# Nanobody variants against a DsrE family protein

Target, a DsrE family protein: MKIGIIIETKEYEKAWNAFRFAVTAKKQNHEVKVFLMGEAVECEGLTHEKYNVDEQLKSFVAIGGEILACGTCLKSRQLNETDACPISTMIDCVNLVVWADKTVTF

Starting nanobody, numbered sequentially along the chain: QVQLVESGGGVVQPGRSLRLSCAASGFTSDLFIEGWYRQAPGKQRELVASIFNGNGFTNYADSVKGRFTISRDNSKNTMYLQMNSLKPEDTAVYYCARRESLLRGRPESYDYWGQGTQVTVSS

Structure prediction before any mutation:
């Protein structure tokens, strides 16, 4: 099954569960794509004793998970120190929804 | 100051084995993904295998599943690729890479790369 996951929050427990859902779905052999928008573009590097978002995000990528991040949302937060290849727009988000069999938003 | 150094490449006959090593030094990050990439003449660089230092999760390209095994010795800060049942198609320059910033989800967003080691499989 193709599962699209849209994540809009950087709240520790919600974001942690969103990536944990993504990891679990990938381990069940679903095709999974994650799109980060809004404050969720800040999720990398968020550590927490119980809800370590950074660890779950890296776990997802480590098993072949694909993450896209809204370029406009990154720029508006002055988070332009990532690589020089902006790869996502709202068109990419729409394409993810069209591609997916199911879409979940966190 | 940070450095990734590959070793273990060479020339071997089909069906034989090689073990690649990637020694990392000078890094201070806690969580990262390391991987092996390869580039054959005239081809694009492709992921071979990757491993997460946090929990040991791995990923393999379909072309190497069942033949190659990635592993990591965290105490030595060294990653390994055991390559069994080598085929001529495995001939390439093999690079180790470390990703500490992952928000793009593309291989070209890896932070650091080694210089590469040649693997040649020929009869």
């Amino acid at each position: 099954m193709k599962i699209g996951i849209i994540i809009e929050t950087k709240e520790y427990e919600k974001a942690w569960n969103a990536f944990r859902f993504a990891v679990t779905a990938k381990k069940q052999n679903h095709e999974v794509k994650v799109f980060l928008m809004g404050e969720a573009v800040e999720c990398e590097g968020l550590t927490h004793e119980k809800y370590n978002v950074d660890e779950q995000l890296k776990s997802f990528v480590a098993i072949g998970g694909e993450i896209l991040a809204c370029g406009t949302c990154l720029k508006s937060r002055q988070l332009n120190e990532t690589d020089a290849c902006p790869i996502s727009t709202m068109i990419d988000c729409v394409n993810l929804v069209v591609w997916a069999d199911k879409t979940v938003t966190f | 100051q940070v450095q990734l150094v590959e070793s273990g490449g060479g020339v071997v006959q089909p069906g034989r084995s090689l073990r690649l090593s990637c020694a990392a030094s000078g890094f201070t990050s806690d969580l990262f993904i390391e991987g092996w990439y390869r580039q054959a003449p005239g081809k694009q660089r492709e992921l071979v295998a990757s491993i997460f230092n946090g929990n040991g999760f791995t990923n393999y390209a379909d072309s190497v599943k069942g033949r190659f095994t990635i592993s990591r010795d965290n105490s030595k800060n060294t990653m390994y690729l055991q390559m069994n049942s080598l085929k001529p198609e495995d001939t390439a320059v093999y690079y180790c890479a470390r990703r500490e910033s992952l928000l793009r989800g593309r291989p070209e967003s890896y932070d650091y790369w080694g210089q590469g080691t040649q693997v040649t499989v020929s009869s």

All structures and binding effects here are computed, not measured.

## F57V

In the starting design, which serves as the current lead, CDR2 residue Phe57 rests against target Lys27, Ser59 and Ile63. Calculations indicate that F57V disfavors complex formation. The variant has no reliable pose, but valine is probably too short to cover the surface under the ring.

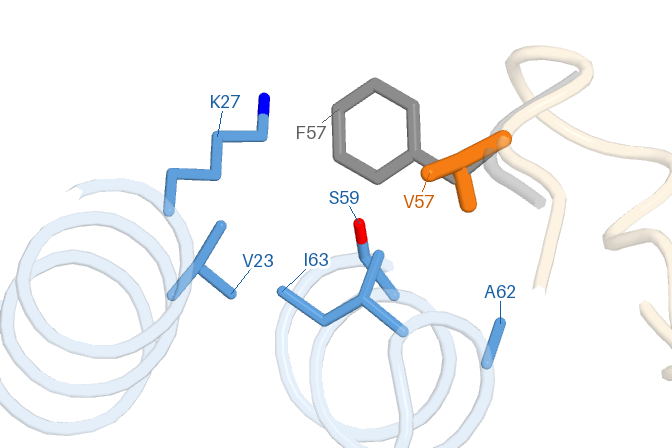
F57V near target Lys27, Ser59 and Ile63, with the old side chain gray, the new one orange and target residues blue. Throughout, dashed lines are the polar contacts of just the one model drawn; the description keeps to bonds found in a majority of the models.

## F57W, E100D, S101Y and R104K

This variant enlarges the ring at binder position 57 and changes CDR3 residues that only graze the target: Glu100 (at Glu44 and Lys58), Ser101 (at Glu44 and Thr82) and Arg104 (at Thr82). The complex is predicted to be far looser than with the current lead. Its geometry is uncertain, and no single mutation can be blamed.

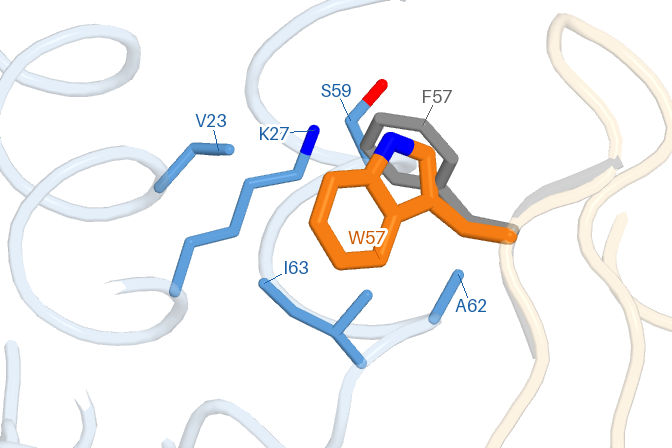
F57W laid onto the earlier design's pose, near target Lys27, Ser59 and Ile63.

## T58V, E100D, L102H and R104K

Leu102 in CDR3 lies against target Glu44, Leu57, Lys58 and Val61, and its backbone hydrogen-bonds to Glu44. Thr58 in CDR2 skims target Ala62, while binder Glu100 and Arg104 are similarly peripheral. Were the binder to take on these mutations, the expected result would be weaker binding. No dependable pose emerges. A polar histidine may suit leucine's largely nonpolar site poorly, though this variant does not isolate it.

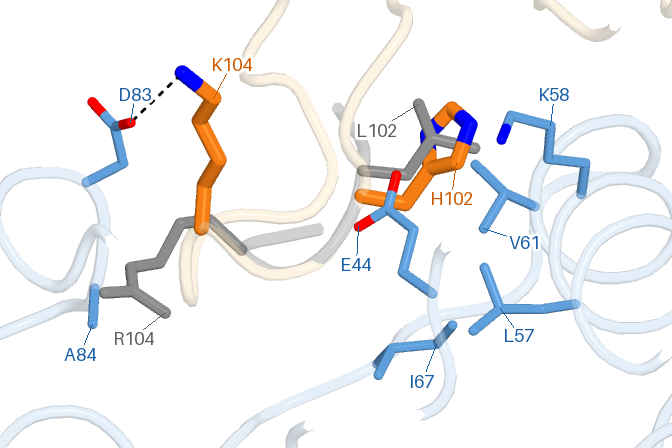
L102H and R104K with target residues including Glu44, Leu57, Lys58 and Val61.

## L31V, F57N, L102I and R104K

Leu31 in CDR1 leans on target Glu55 and Lys58, and here it changes along with binder Phe57, Leu102 and Arg104. By calculation, the set strongly disfavors complex formation. The new contacts cannot be established, but altering several hydrophobic contact residues together plausibly spoils the fit.

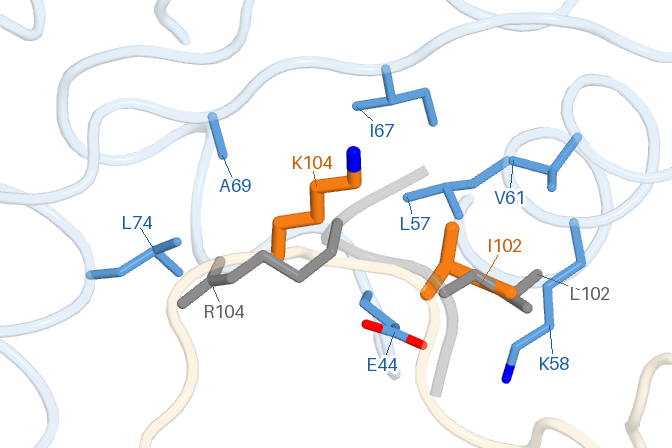
L102I and R104K with target residues including Glu44, Leu57, Val61 and Ile67.

## T58E, R99K, E100M and L103F

Leu103 in CDR3 contacts target Glu44 and Leu57, with a backbone hydrogen bond to Glu44. Binder Thr58 and Glu100 touch the target lightly, and Arg99 in CDR3 has no consistent contact. The modelled complex is looser than with the current lead. Phenylalanine may be too bulky at position 103, but an uncertain pose and the accompanying mutations leave the cause open.

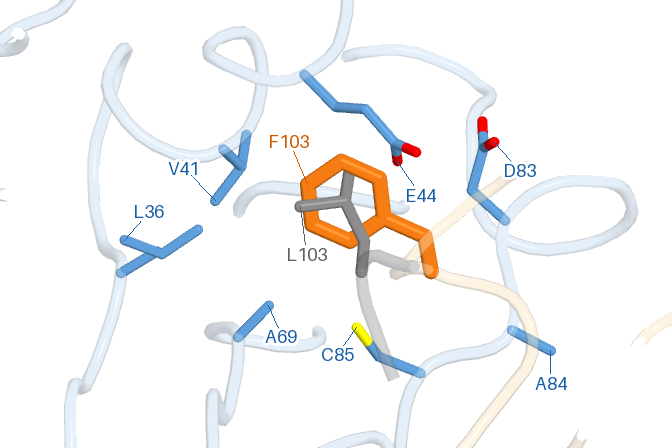
L103F with target residues including Leu36, Val41 and Glu44.

## I33M

Ile33 in CDR1 sits on target Val61 and Ala62. Were it to become methionine, the predicted result would be a large loss of binding. The variant cannot be placed reliably. Since both side chains are hydrophobic, isoleucine's compact, branched shape is probably what matters here.

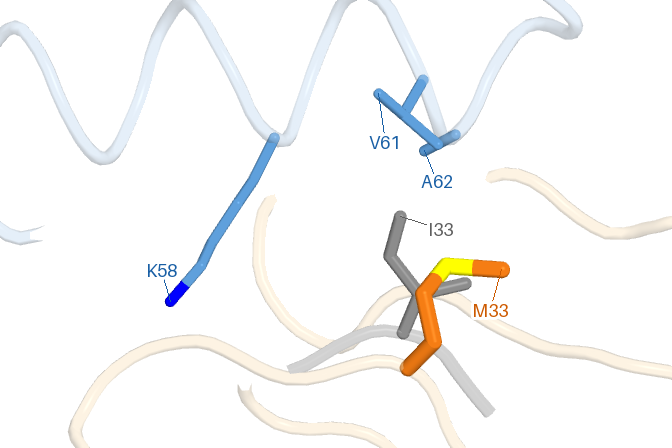
I33M beside target Lys58, Val61 and Ala62.

## F57A

This mutation removes the binder ring that covers target Lys27, Ser59 and Ile63. Calculations indicate that it disfavors complex formation. There is no trustworthy pose to inspect, but the result matches F57V and suggests that a small nonpolar side chain leaves too much of this patch uncovered.

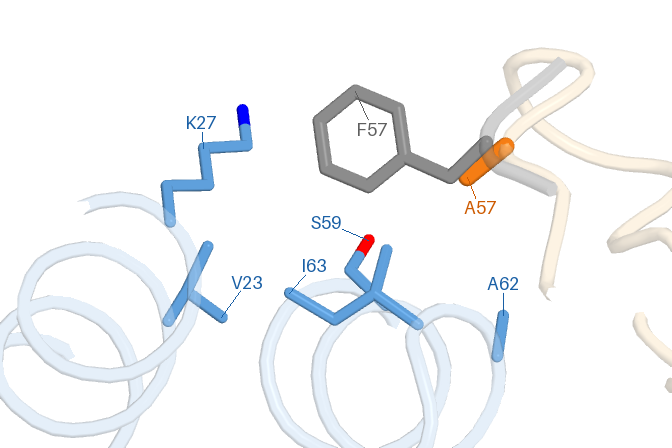
F57A beside target Lys27, Ser59 and Ile63.

## F57R

The same binder ring, next to target Lys27 and Ile63, gives way to a flexible, positively charged side chain. The complex is expected to be much looser, so the starting design remains the current lead. Although the pose is unresolved, arginine could both lose the ring's packing and repel target Lys27.

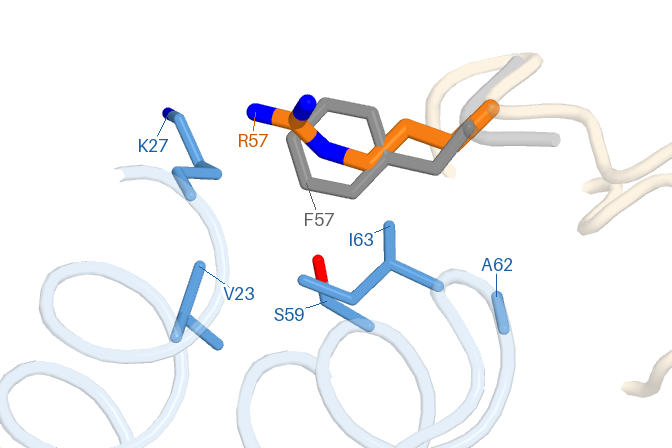
F57R beside target Lys27, Ser59 and Ile63.

## S101R

Ser101 in CDR3 makes only glancing contact with target Glu44 and Thr82. With arginine in its place, the computed result is an improvement in binding, and the variant becomes the current lead. Arg101 still only brushes target Glu44, so direct contacts do not explain the gain. Longer-range attraction to that acidic side chain is one possibility.

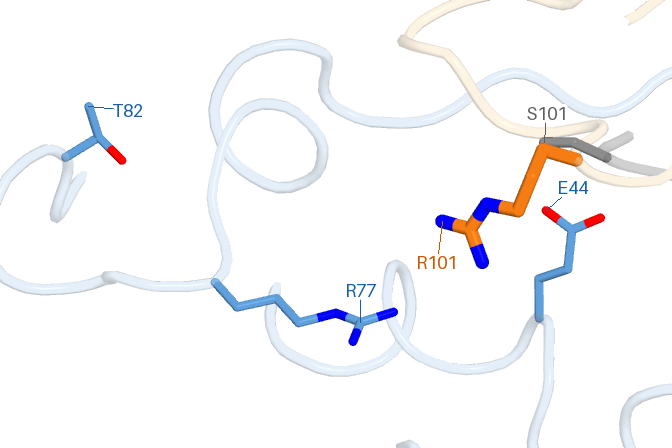
S101R with target Glu44, Arg77 and Thr82.

## L31Q, N59D, R106F and P107S

In the current lead, Leu31 rests on target Asp54, Glu55 and Lys58, and Asn59 in CDR2 grazes target Ala62, Ile63 and Gly64. Arg106 and Pro107 in CDR3 make no lasting contact. Calculations show the combination disfavoring complex formation, and it is not kept.

Binder Gln31 hydrogen-bonds to target Asp54 and stays against Glu55 and Lys58. Binder Asp59 meets target Ile63, and Phe106 reaches target Leu74. These contacts do not account for the loss. The cost of stripping water from glutamine, or a floppier loop without proline, may outweigh them.

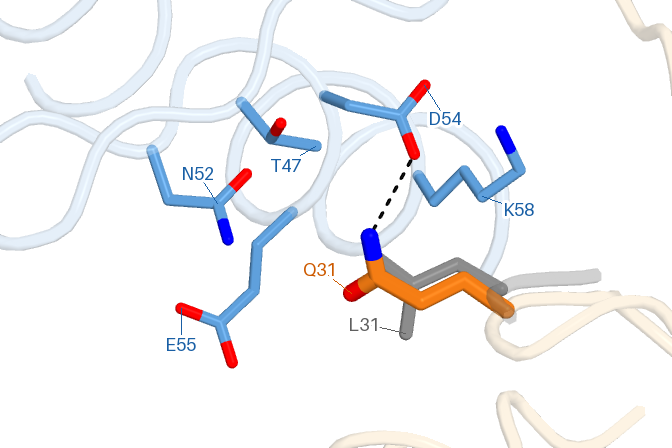
L31Q near target Asp54, Glu55 and Lys58.

## G54S

Gly54 in CDR2 has no side chain and scarcely reaches target Glu55. The complex bearing G54S is predicted to be tighter, so this mutation joins S101R in the current lead. Binder Ser54 forms a hydrogen bond to target Glu55. That bond probably explains the gain, as a hydroxyl is a good donor for a carboxylate and adds little bulk.

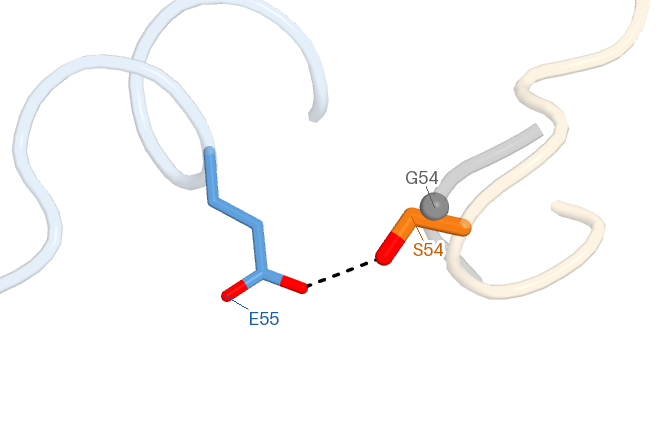
G54S beside target Glu55.

## L102V

Binder Leu102 now lies against target Glu44, Lys58 and Val61, with its backbone bonded to Glu44. Were it shortened to valine, predicted binding would be about the same, and the current lead stands. Val102 keeps the backbone bond and the contacts with Lys58 and Val61. It gives up packing against Glu44, while binder Leu103 gains contact with target Leu36, which may compensate.

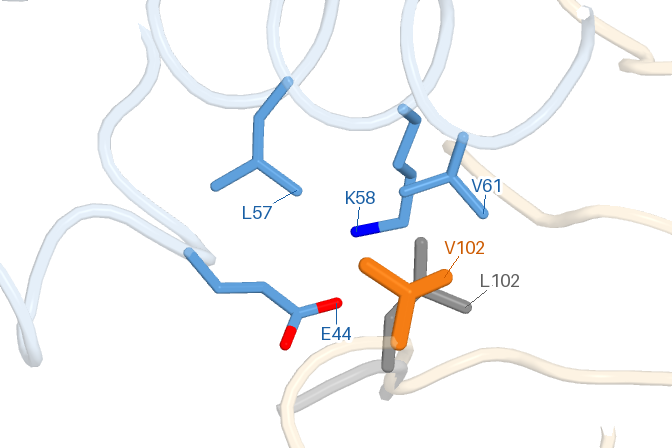
L102V with target Glu44, Leu57, Lys58 and Val61.

## F52L

Phe52 in CDR2 spans Glu55, Lys58, Ser59 and Ala62 on a target helix. F52L is calculated to be roughly neutral toward complex formation, leaving the current lead unchanged. Leu52 retains only target Lys58 and Ser59, and binder Leu102 loses its packing against target Glu44. The retained hydrophobic contact seems sufficient without an aromatic ring.

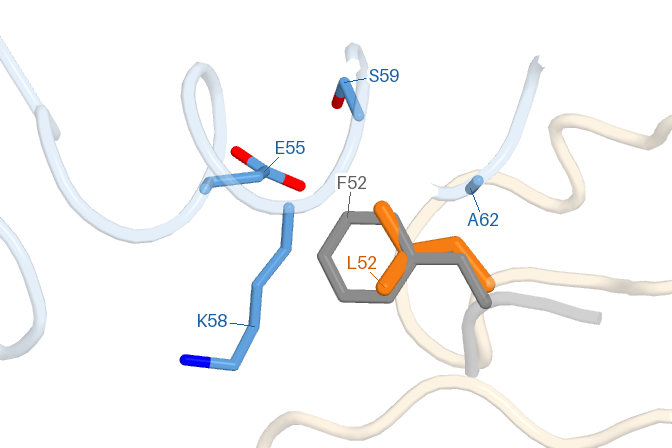
F52L with target Glu55, Lys58, Ser59 and Ala62.

## F52L, F57Y, N59D and L102V

This variant combines the two preceding mutations with changes to binder Phe57, which covers target Lys27, Ser59 and Ile63, and binder Asn59, now resting on target Ile63 and Gly64. The modelled complex is tighter, and all four mutations pass into the current lead.

Tyr57 preserves the ring's contacts and adds a hydrogen bond to target Lys27. Asp59 stays on Ile63 and Gly64 and gains a backbone-to-backbone hydrogen bond with target Ala62, whose backbone also bonds to binder Ser50. Binder Leu52 contacts target Lys58 and Ser59, Val102 keeps target Val61 and its bond to Glu44, and Leu103 reaches target Leu36.

Because F52L and L102V are each about neutral alone, the new CDR2 hydrogen bonds are a plausible source of the gain. Neither F57Y nor N59D is tested alone, however, and the mutations may act together.

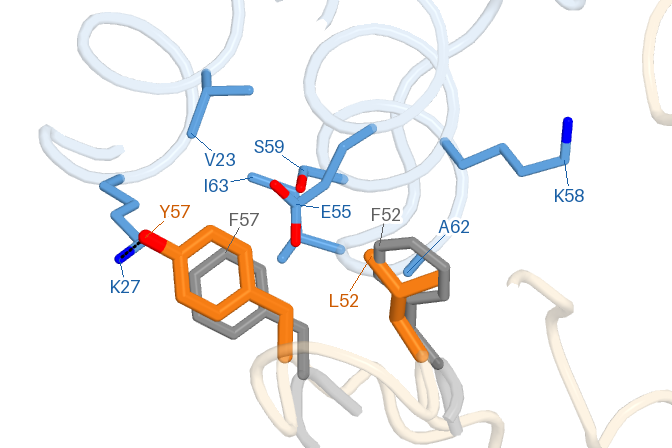
F57Y and F52L with target residues including Lys27, Lys58, Ser59 and Ile63.

## Y57E

Binder Tyr57 hydrogen-bonds to target Lys27 and lies across Lys27, Ser59 and Ile63. With glutamate instead, a large loss of binding is expected, so tyrosine stays. No reliable pose is found. Glutamate could in principle pair with the lysine, but an opposite charge apparently cannot replace the ring's packing.

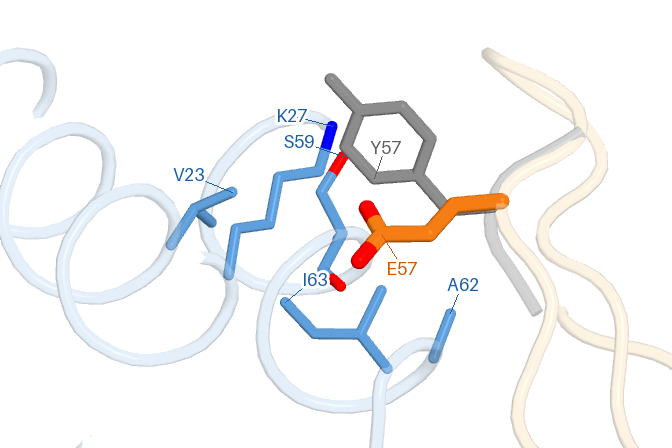
Y57E laid onto the earlier design's pose, near target Lys27, Ser59 and Ile63.

## V102H

Binder Val102 touches target Val61 and bonds through its backbone to target Glu44. Calculations indicate that V102H strongly disfavors complex formation, and valine is retained. His102 keeps both interactions and adds contact with target Lys58, but binder Ser50 loses its bond to target Ala62. The polar ring may be costly to bury and may shift the binder enough to disturb CDR2.

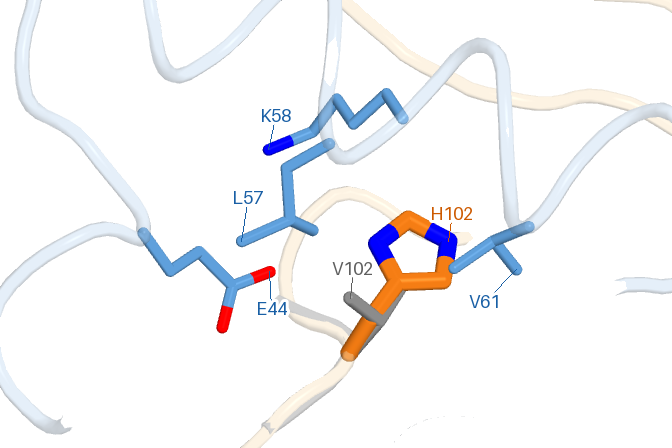
V102H with target Glu44, Leu57, Lys58 and Val61.

## Final design: F52L, G54S, F57Y, N59D, S101R and L102V

The best design overall is predicted to bind far better than the starting nanobody, and its interface is modelled with moderate confidence.

Final sequence: QVQLVESGGGVVQPGRSLRLSCAASGFTSDLFIEGWYRQAPGKQRELVASILNSNGYTDYADSVKGRFTISRDNSKNTMYLQMNSLKPEDTAVYYCARRERVLRGRPESYDYWGQGTQVTVSS

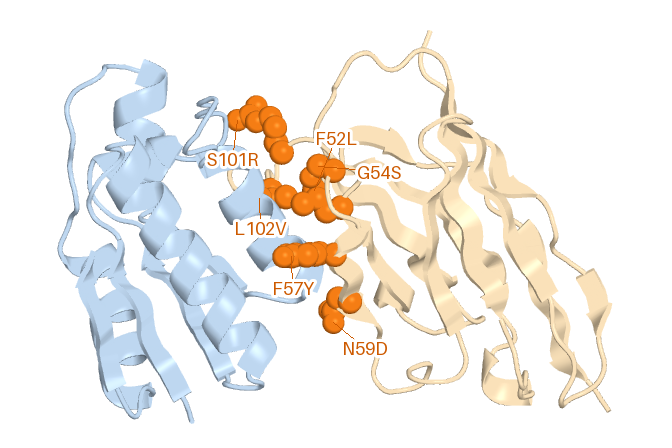
The whole final complex, with the target pale blue, the binder pale orange and side chains that differ from the start as orange spheres.

## What this target wants from a binder

The predictions favor hydrophobic packing along the target helix from Asp54 to Ile63, supported by hydrogen bonds. In CDR1, they favor branched Ile33 against target Val61 and Ala62. Binder Leu31 covers target Asp54, Glu55 and Lys58, though it is never varied alone.

In CDR2, they favor phenylalanine or tyrosine at position 57, with tyrosine also bonding to target Lys27, while position 52 accepts leucine or phenylalanine. A small donor, Ser54, suits target Glu55. Binder Asn55 bonds to target Ser59, and binder Ser50 and Asp59 hold the backbone of target Ala62.

In CDR3, the backbones of positions 102 and 103 anchor to target Glu44. The favored designs have arginine at 101, leucine or valine at 102, and leucine at 103, which ends up against target Leu36, Leu57 and Ile67.

The predictions argue against small or charged side chains at binder position 57, methionine at 33 and histidine at 102. Added contacts alone are a poor guide, since a variant can gain them and still be predicted to bind less well.